# Antibody Fv variants against a bacterial ferric uptake regulation protein

Target, the bacterial ferric uptake regulation protein: MHQEKEQLSHPEIEKRLIDAGVQPTAQRIAICRYILCEADHPTADEIKKWADRYFPKMSLATVYNTLKTLVDAGIIQEFKFPHSDSAVYDCNTDVHYHFLDEKTGQLHDVEPESVNLSVKLREEFKINGVQVLLRGTKK

Starting Fv, with its heavy (HC) and light (LC) chains each numbered sequentially: VH: QITLKESGPTLVKPTQTLTLTCTFSGFSDDLNGISGSWIRQPPGKALEWLALIAIRNRKNNNPSLKSRLTVTKDTSKNQVVLTMTNMDPVDTATYYCARLFGLDYSEYWGQGTLVTVSS VL: DIQMTQSPSSLSTSVGDRVTITCRASQGISSVLAWYQQKPGKAPKLLIYEISKLQSGVASRFSGSGSGTDFTFTISSLQPEDVATYFCQQGYSNVFTFGQGTKLEIK

This is the structural model for those sequences.
Amino acid sequence: MHQEKEQLSHPEIEKRLIDAGVQPTAQRIAICRYILCEADHPTADEIKKWADRYFPKMSLATVYNTLKTLVDAGIIQEFKFPHSDSAVYDCNTDVHYHFLDEKTGQLHDVEPESVNLSVKLREEFKINGVQVLLRGTKK
Amino acid sequence: QITLKESGPTLVKPTQTLTLTCTFSGFSDDLNGISGSWIRQPPGKALEWLALIAIRNRKNNNPSLKSRLTVTKDTSKNQVVLTMTNMDPVDTATYYCARLFGLDYSEYWGQGTLVTVSS
Amino acid sequence: DIQMTQSPSSLSTSVGDRVTITCRASQGISSVLAWYQQKPGKAPKLLIYEISKLQSGVASRFSGSGSGTDFTFTISSLQPEDVATYFCQQGYSNVFTFGQGTKLEIK
């Protein structure tokens, strides 16, 4: 069950960046606020389009570099799903799974507790992560 | 073209709860990606920000109004709803809803609705 | 709360004149400042955001500048349709605050 959370202010975003060892530039703050506060699983292209109002000369390469910095710092997550050739970015850094509504293309967060997953592998495999994508239609 | 319209009672008695609804129409984006805010303006006075609701139900309320405010979003109805408890004559104002840009600025405003609080 | 103080509170001037309105924040607000126009009986209209960026559809005679705590709104050549109240707003903190407004009239 998700708790309603306060919207993050500029100083709160700055603090998160600083605490993660990331210099809080205006571009990084803006992208971070978009992903954390306004967007729902955006692609880099969607982030670039939104950012054009703030930073009209910012290149897509700069967006990708910023996203890499934020992902490496653990502030956001990157997901690549088989339904799209573009990665999406997510502010929810807690472990969670996804449901793809195939009619709309929307992604929904799924709590791990809602999925009973059993993995039986030989000892020669080391598991560093698990992702679950449920696909269907939402009623 | 995006339009916003406030709806709700125009006359409220002291101590009652005010519920105002802001209906968004003419938008090309999913309402889930739309952030809204509420602002009021007493007659002849300055604007006072009340609350906002952003994506994923993130919220802020003006602390000067303490816990009198609740803001919610109903995406199935394209609506943002403000509830304000324990109304008083000093709360008489024109109430506006607005669509936020970058969560910082009120880009599109509704026409406003005057709410009068009197017995 | 961050207080926004505008000057002057009212201004009367002639068509074609340059108009300057100032806004002072009680603390630094980075670049998170907007200017709005409100005509009598109407909702406010966003003119300028991020200190100096014009909202789409806003005439180029409107401009903004400033940094830190001191900000300026300018109309380069006043037109009759610019009669309105103008106010600044900060969005830096989690409590948006507005200036008290500047009423602009034509002599």

All structures and binding effects described here were estimated by computation and would need to be confirmed by experiment.

Design 1. Relative to the starting Fv, HC L103V with LC Y92G made the predicted interaction with the target much weaker. HC L103 had rested against target Q7, C37 and E38, with a backbone hydrogen bond to E38, and LC Y92 had covered target H10 and P11. The variant could not be placed reliably, so its contacts were unknown, although both mutations removed side-chain surface that probably supported the interface. The starting Fv was retained.

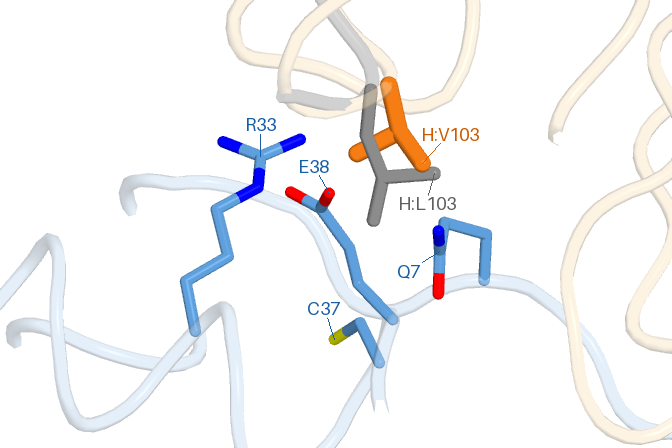
HC L103V beside target Q7, R33, C37 and E38, with the old side chain in gray, the new one in orange and the target residues in blue. In every panel, a dashed line is a polar contact in that particular model; the description keeps to bonds found in a majority of the models.

Design 2. The prediction for HC I55Q with HC L100R was a gain in binding over the starting Fv. HC L100 had made no stable contact, whereas the arginine formed a salt bridge with target E38 and a hydrogen bond to Q7. HC Q55 stayed against target E38 and added a backbone hydrogen bond to it, but lost the isoleucine's contact with A39. Pairing a positive charge with E38 plausibly helped, although neither mutation was tested alone. This became the best design so far.

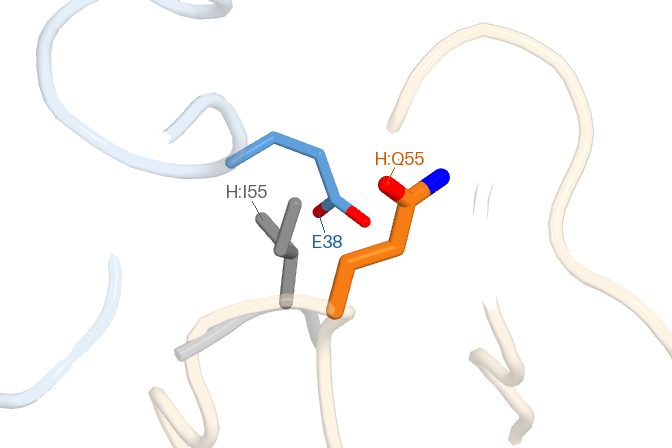
HC I55Q beside target E38, with the old binder superimposed on the new complex.

Design 3. When binding was modelled for HC R58S with HC L103F, the result was approximate parity with the best design so far. HC F103 kept the leucine's contacts with target R33, E38 and W50 and also reached Y34. HC S58 removed a positive charge near target K5 and hydrogen-bonded to Q7, but gave up the arginine's bonds to the L36 and C37 backbone. These gains and losses may have cancelled, and the pair was not carried forward.

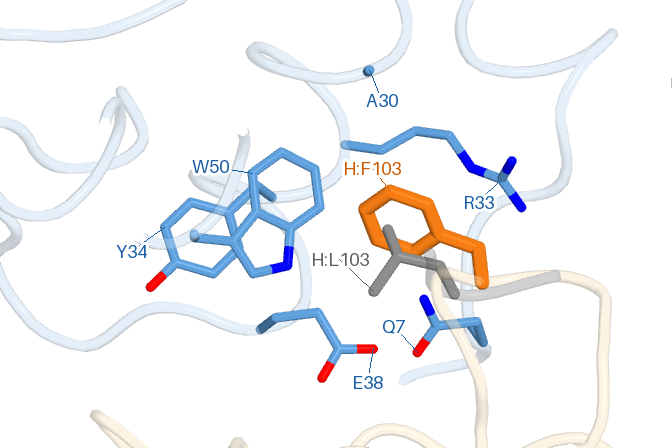
HC L103F among target Q7, A30, R33, Y34, E38 and W50.

Design 4. Comparing LC Y92M plus LC N94L with the best design so far gave the latter a large advantage in predicted binding. LC Y92 had lain against target H10 and P11 and hydrogen-bonded to E14, while LC N94 had bonded to the target backbone at Q7 and S9. No dependable model of the new complex was obtained. Methionine and leucine lack the hydroxyl and amide groups they replaced, which may have accounted for the loss. Both mutations were dropped.

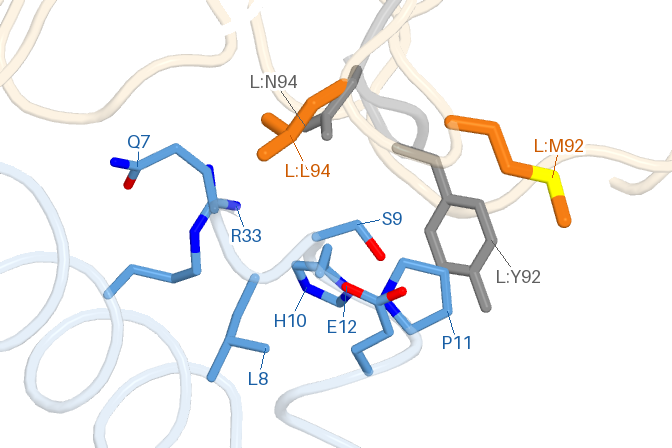
LC N94L and Y92M near target Q7, L8, S9, H10, P11, E12 and R33.

Design 5. When the binder took on HC N32F and HC L103F, the computed result was an improvement in binding. HC N32 had lacked a persistent partner, but the phenylalanine lay against target W50 and Y54, and neighbouring HC L31 also met W50. HC F103 again added target Y34 to the leucine's contacts. Both rings appeared to suit this aromatic face of the target helices, although the tie in design 3 involved another mutation and could not separate their contributions. Both were carried forward.

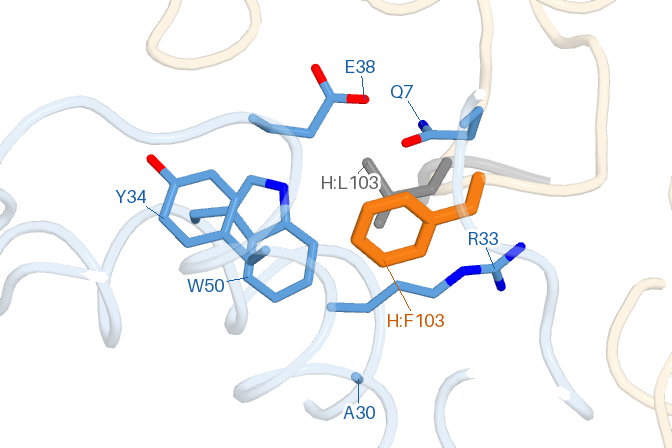
HC L103F with target Q7, A30, R33, Y34, E38 and W50.

Design 6. LC K53L with LC F96W was predicted to be favorable for binding. LC K53 had hydrogen-bonded to the backbone of target Y54, whereas the leucine sat against F55, a reasonable match between nonpolar side chains. Neither residue at LC position 96 touched the target consistently, so any effect there was presumably indirect. Elsewhere, HC F103 gained contact with target A30 and a backbone hydrogen bond to Q7. This variant became the best design so far.

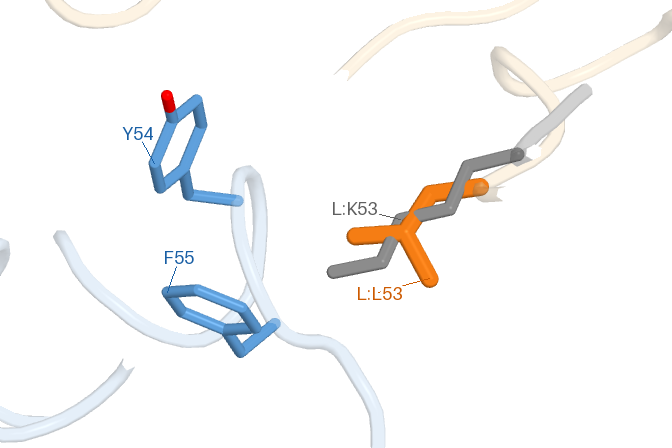
LC K53L beside target Y54 and F55.

Design 7. Relative to the best design so far, HC R58Y with LC N94H weakened the modelled interaction. HC Y58 preserved the arginine's packing on target K5, E6, Q7 and C37 and its bond to the L36 backbone, but not the bond to E6. LC H94 exchanged the asparagine's hydrogen bonds with target Q7 and R33 for bonding to E12. The compact amide may have fitted between Q7 and R33 better than a ring could. Neither mutation was kept.

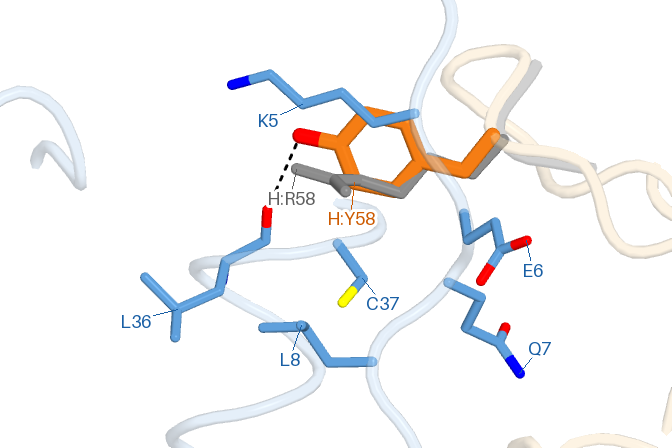
HC R58Y near target K5, E6, Q7, L8, L36 and C37.

Design 8. The prediction for HC F103L with HC D104S was a loss of binding. HC L103 still touched target R33, E38 and W50 but no longer reached A30 or Y34. HC S104 made a hydrogen bond to target R33 where the aspartate had made a salt bridge. Reduced packing, the missing charge or both could have been responsible, and design 6 was retained.

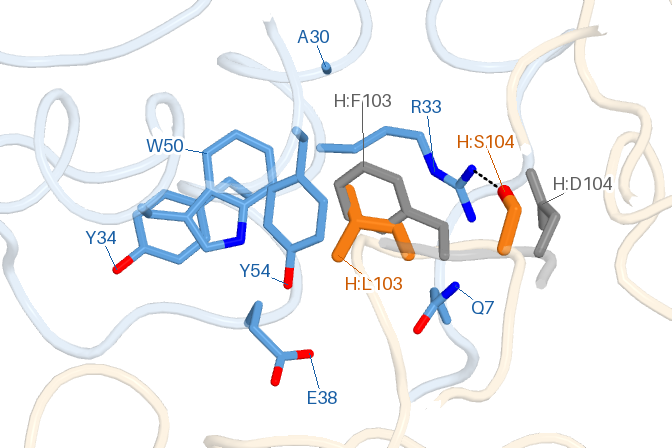
HC F103L and D104S among target Q7, A30, R33, Y34, E38, W50 and Y54.

Design 9. Binding computed for HC R56L with LC E50L was roughly level with that of the best design so far. HC L56 covered target E38, A39 and D40 as the arginine had, without its hydrogen bond to the A39 backbone. LC L50 lost the glutamate's hydrogen bond to target Y54 but touched both Y54 and F55. Nonpolar contact may have offset the lost bonds. The pair was not adopted.

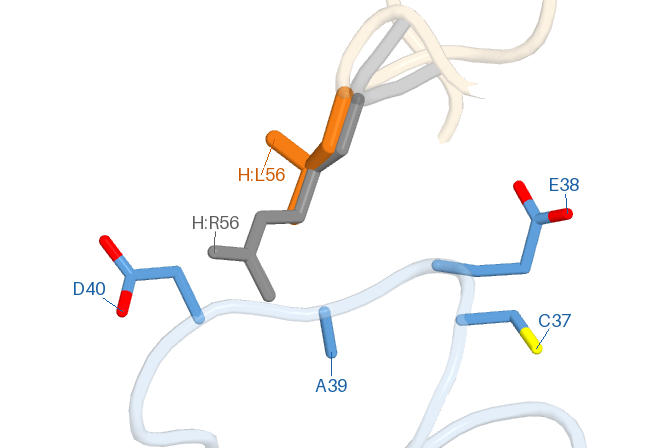
HC R56L beside target C37, E38, A39 and D40.

Design 10. Set against the best design so far, HC R56S with HC N57V produced a near tie in predicted binding. HC S56 lost contact with target A39 and D40, but remained against E38 and hydrogen-bonded to the C37 backbone. HC position 57 only grazed the target near K5, whether as asparagine or valine. Together with design 9, this suggested that HC position 56 did not require a long, charged side chain. Design 6 remained in place.

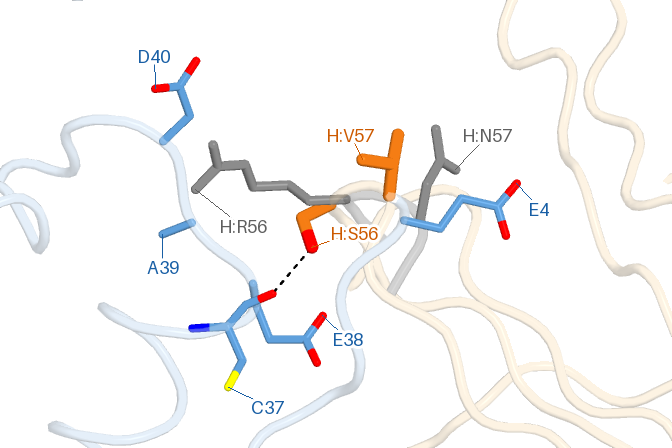
HC R56S and N57V near target E4, C37, E38, A39 and D40.

Design 11. Introducing HC R100L and LC Y92A resulted in a computed loss of binding. HC L100 only brushed target R53, and the arginine's salt bridge to E38 and hydrogen bond to Q7 were gone, although HC R58 now paired with target E38. LC A92 kept contact with target P11 but not H10. The outcome was consistent with useful roles for the arginine's charge and the tyrosine's ring, without distinguishing them. Both mutations were discarded.

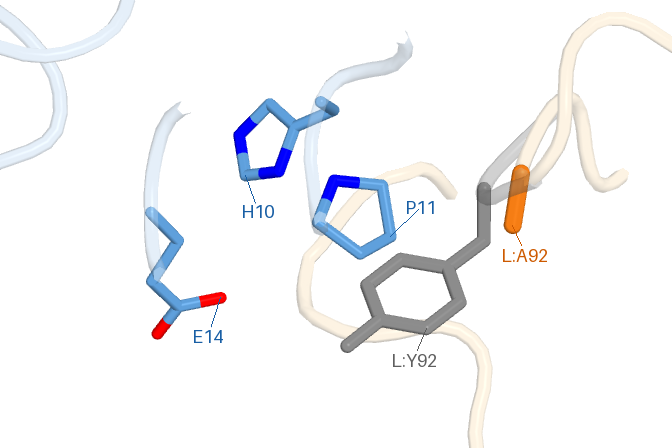
LC Y92A beside target H10, P11 and E14.

Design 12. HC R58I with HC D104Q was predicted to be strongly unfavorable for binding. HC I58 still touched target Q7 and C37, but lost contact with K5 and E6 and the hydrogen bonds to the E6 and L36 backbone. HC Q104 hydrogen-bonded to target H10 and lay against R33 without a salt bridge. As in design 8, neutralizing the aspartate accompanied a decline, here perhaps compounded by the isoleucine's short, nonpolar side chain. The pair was set aside.

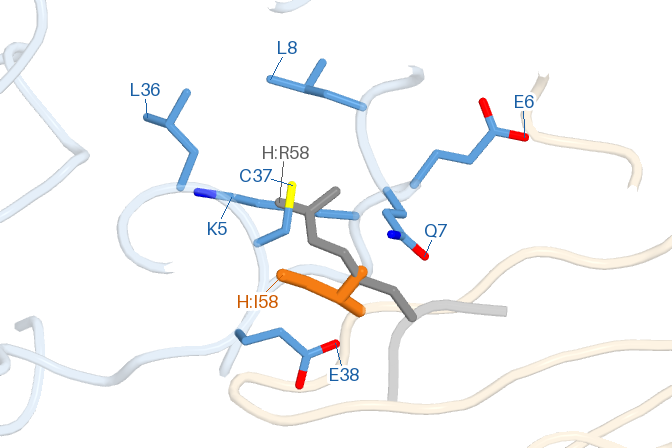
HC R58I near target K5, E6, Q7, L8, L36, C37 and E38.

Design 13. Compared with the best design so far, HC R58F with HC E107W made the modelled interaction far weaker. HC R58 had hydrogen-bonded to the target backbone at E6 and L36, and HC E107 had formed a salt bridge with target R53. The variant's position on the target was too uncertain to assign contacts. Neither aromatic replacement could reproduce those polar interactions, which offered a possible explanation, and neither was kept.

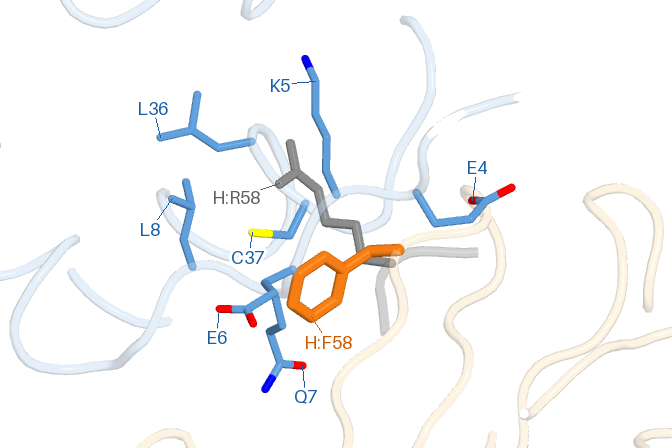
HC R58F superimposed on the earlier design's complex, near target E4, K5, E6, Q7, L8, L36 and C37.

Design 14. For HC N60Y with LC L53M, the predicted effect on binding was a loss. HC Y60 leaned on target Q7 in place of the asparagine's hydrogen bond to its backbone, and nearby HC R58 lost its packing against target K5 and E6. LC M53 left target F55 and made only glancing contact with Y54 and P56. The bulky tyrosine may have disturbed the target's N-terminal loop, or the methionine may have fitted less snugly. Design 6 was retained.

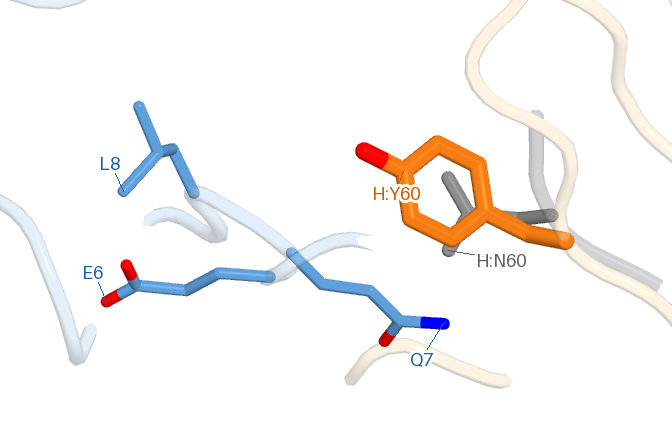
HC N60Y beside target E6, Q7 and L8.

Design 15. Binding modelled for HC F103L with LC N94S fell below that of the best design so far. HC L103 again failed to reach target A30 and Y34. LC S94 merely skimmed target S9 and was apparently too short to make the asparagine's hydrogen bonds to Q7 and R33. The result agreed with designs 7 and 8, although the cost could not be divided between the mutations. Neither was carried forward.

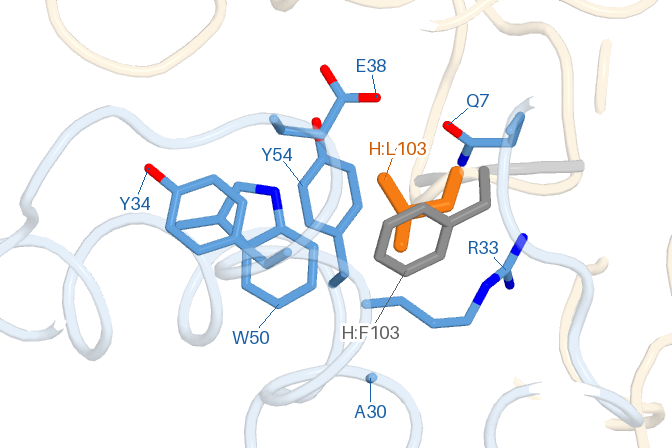
HC F103L among target Q7, A30, R33, Y34, E38, W50 and Y54.

Design 16. Between the HC F32G plus HC R100G variant and the best design so far, predicted binding heavily favored the latter. HC G32 lost the ring's contacts with target W50 and R53, and HC G100 scarcely reached target E38, leaving no salt bridge or bond to Q7. The binder also moved on the target, with HC D30 now pairing with target K49. Removing both large side chains probably cost direct contact and may have loosened the loops. The variant was discarded.

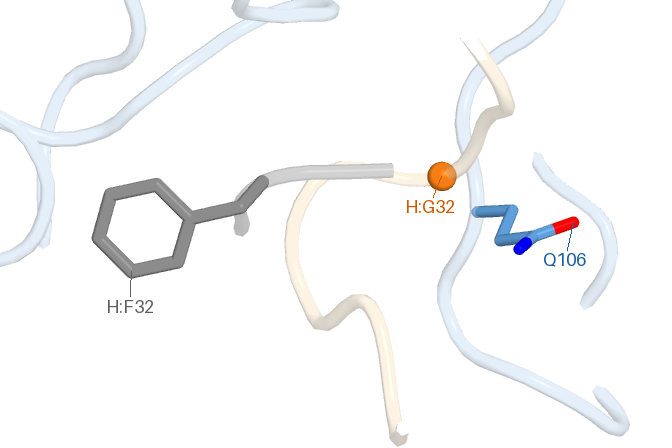
HC F32G with target Q106, the old binder superimposed on the new complex.

Design 17. With HC R100K and LC L53F in place, computed binding was essentially unchanged. HC K100 reproduced the arginine's salt bridge to target E38 and hydrogen bond to Q7, and LC F53 lay against target F55 as the leucine had. Chemical class therefore seemed to matter more than exact identity for these substitutions. The pair was not adopted.

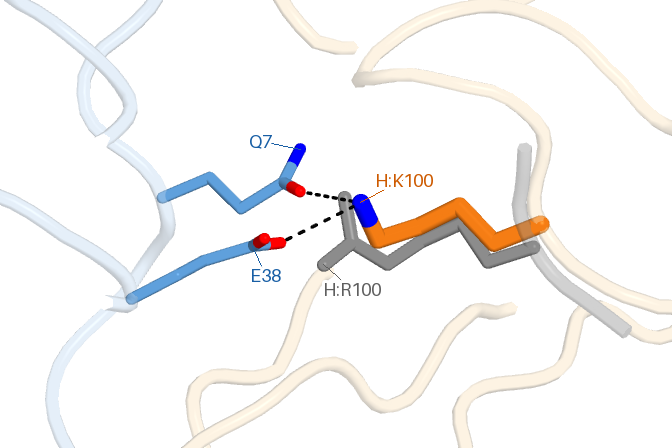
HC R100K beside target Q7 and E38.

Design 6 was the best overall, carrying HC N32F, I55Q, L100R and L103F with LC K53L and F96W. Its predicted binding was far better than that of the starting Fv, and its interface was modelled with moderate confidence.

Final sequence: VH: QITLKESGPTLVKPTQTLTLTCTFSGFSDDLFGISGSWIRQPPGKALEWLALIAQRNRKNNNPSLKSRLTVTKDTSKNQVVLTMTNMDPVDTATYYCARRFGFDYSEYWGQGTLVTVSS VL: DIQMTQSPSSLSTSVGDRVTITCRASQGISSVLAWYQQKPGKAPKLLIYEISLLQSGVASRFSGSGSGTDFTFTISSLQPEDVATYFCQQGYSNVWTFGQGTKLEIK

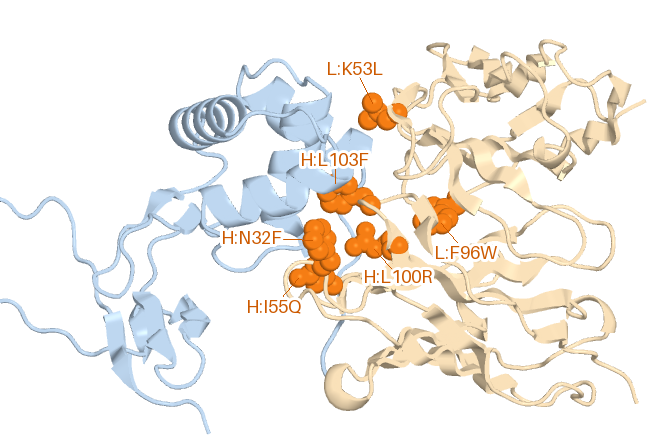
The whole final complex, with the target in pale blue, the binder in pale orange and the side chains that differ from the start as orange spheres.

Because mutations came in pairs, preferences at single positions remained inferences. The predictions favored complementary charges: arginine or lysine at HC 100 for target E38, aspartate at HC 104 for target R33 and, less certainly, glutamate at HC 107 for target R53. They also favored phenylalanines at HC 32 and HC 103 against the target surface around Y34 and W50, leucine or phenylalanine at LC 53 against target F55, and LC Y92 over target H10 and P11. Along the target's N-terminal loop, they favored hydrogen bonding by HC R58, HC N60 and LC N94, while HC 56, HC 57 and LC 50 appeared tolerant of change. The predictions argued against shrinking the interface rings, removing the paired charges at HC 100, 104 and 107, replacing the asparagines at HC 60 and LC 94, or placing a hydrophobic or aromatic side chain at HC 58.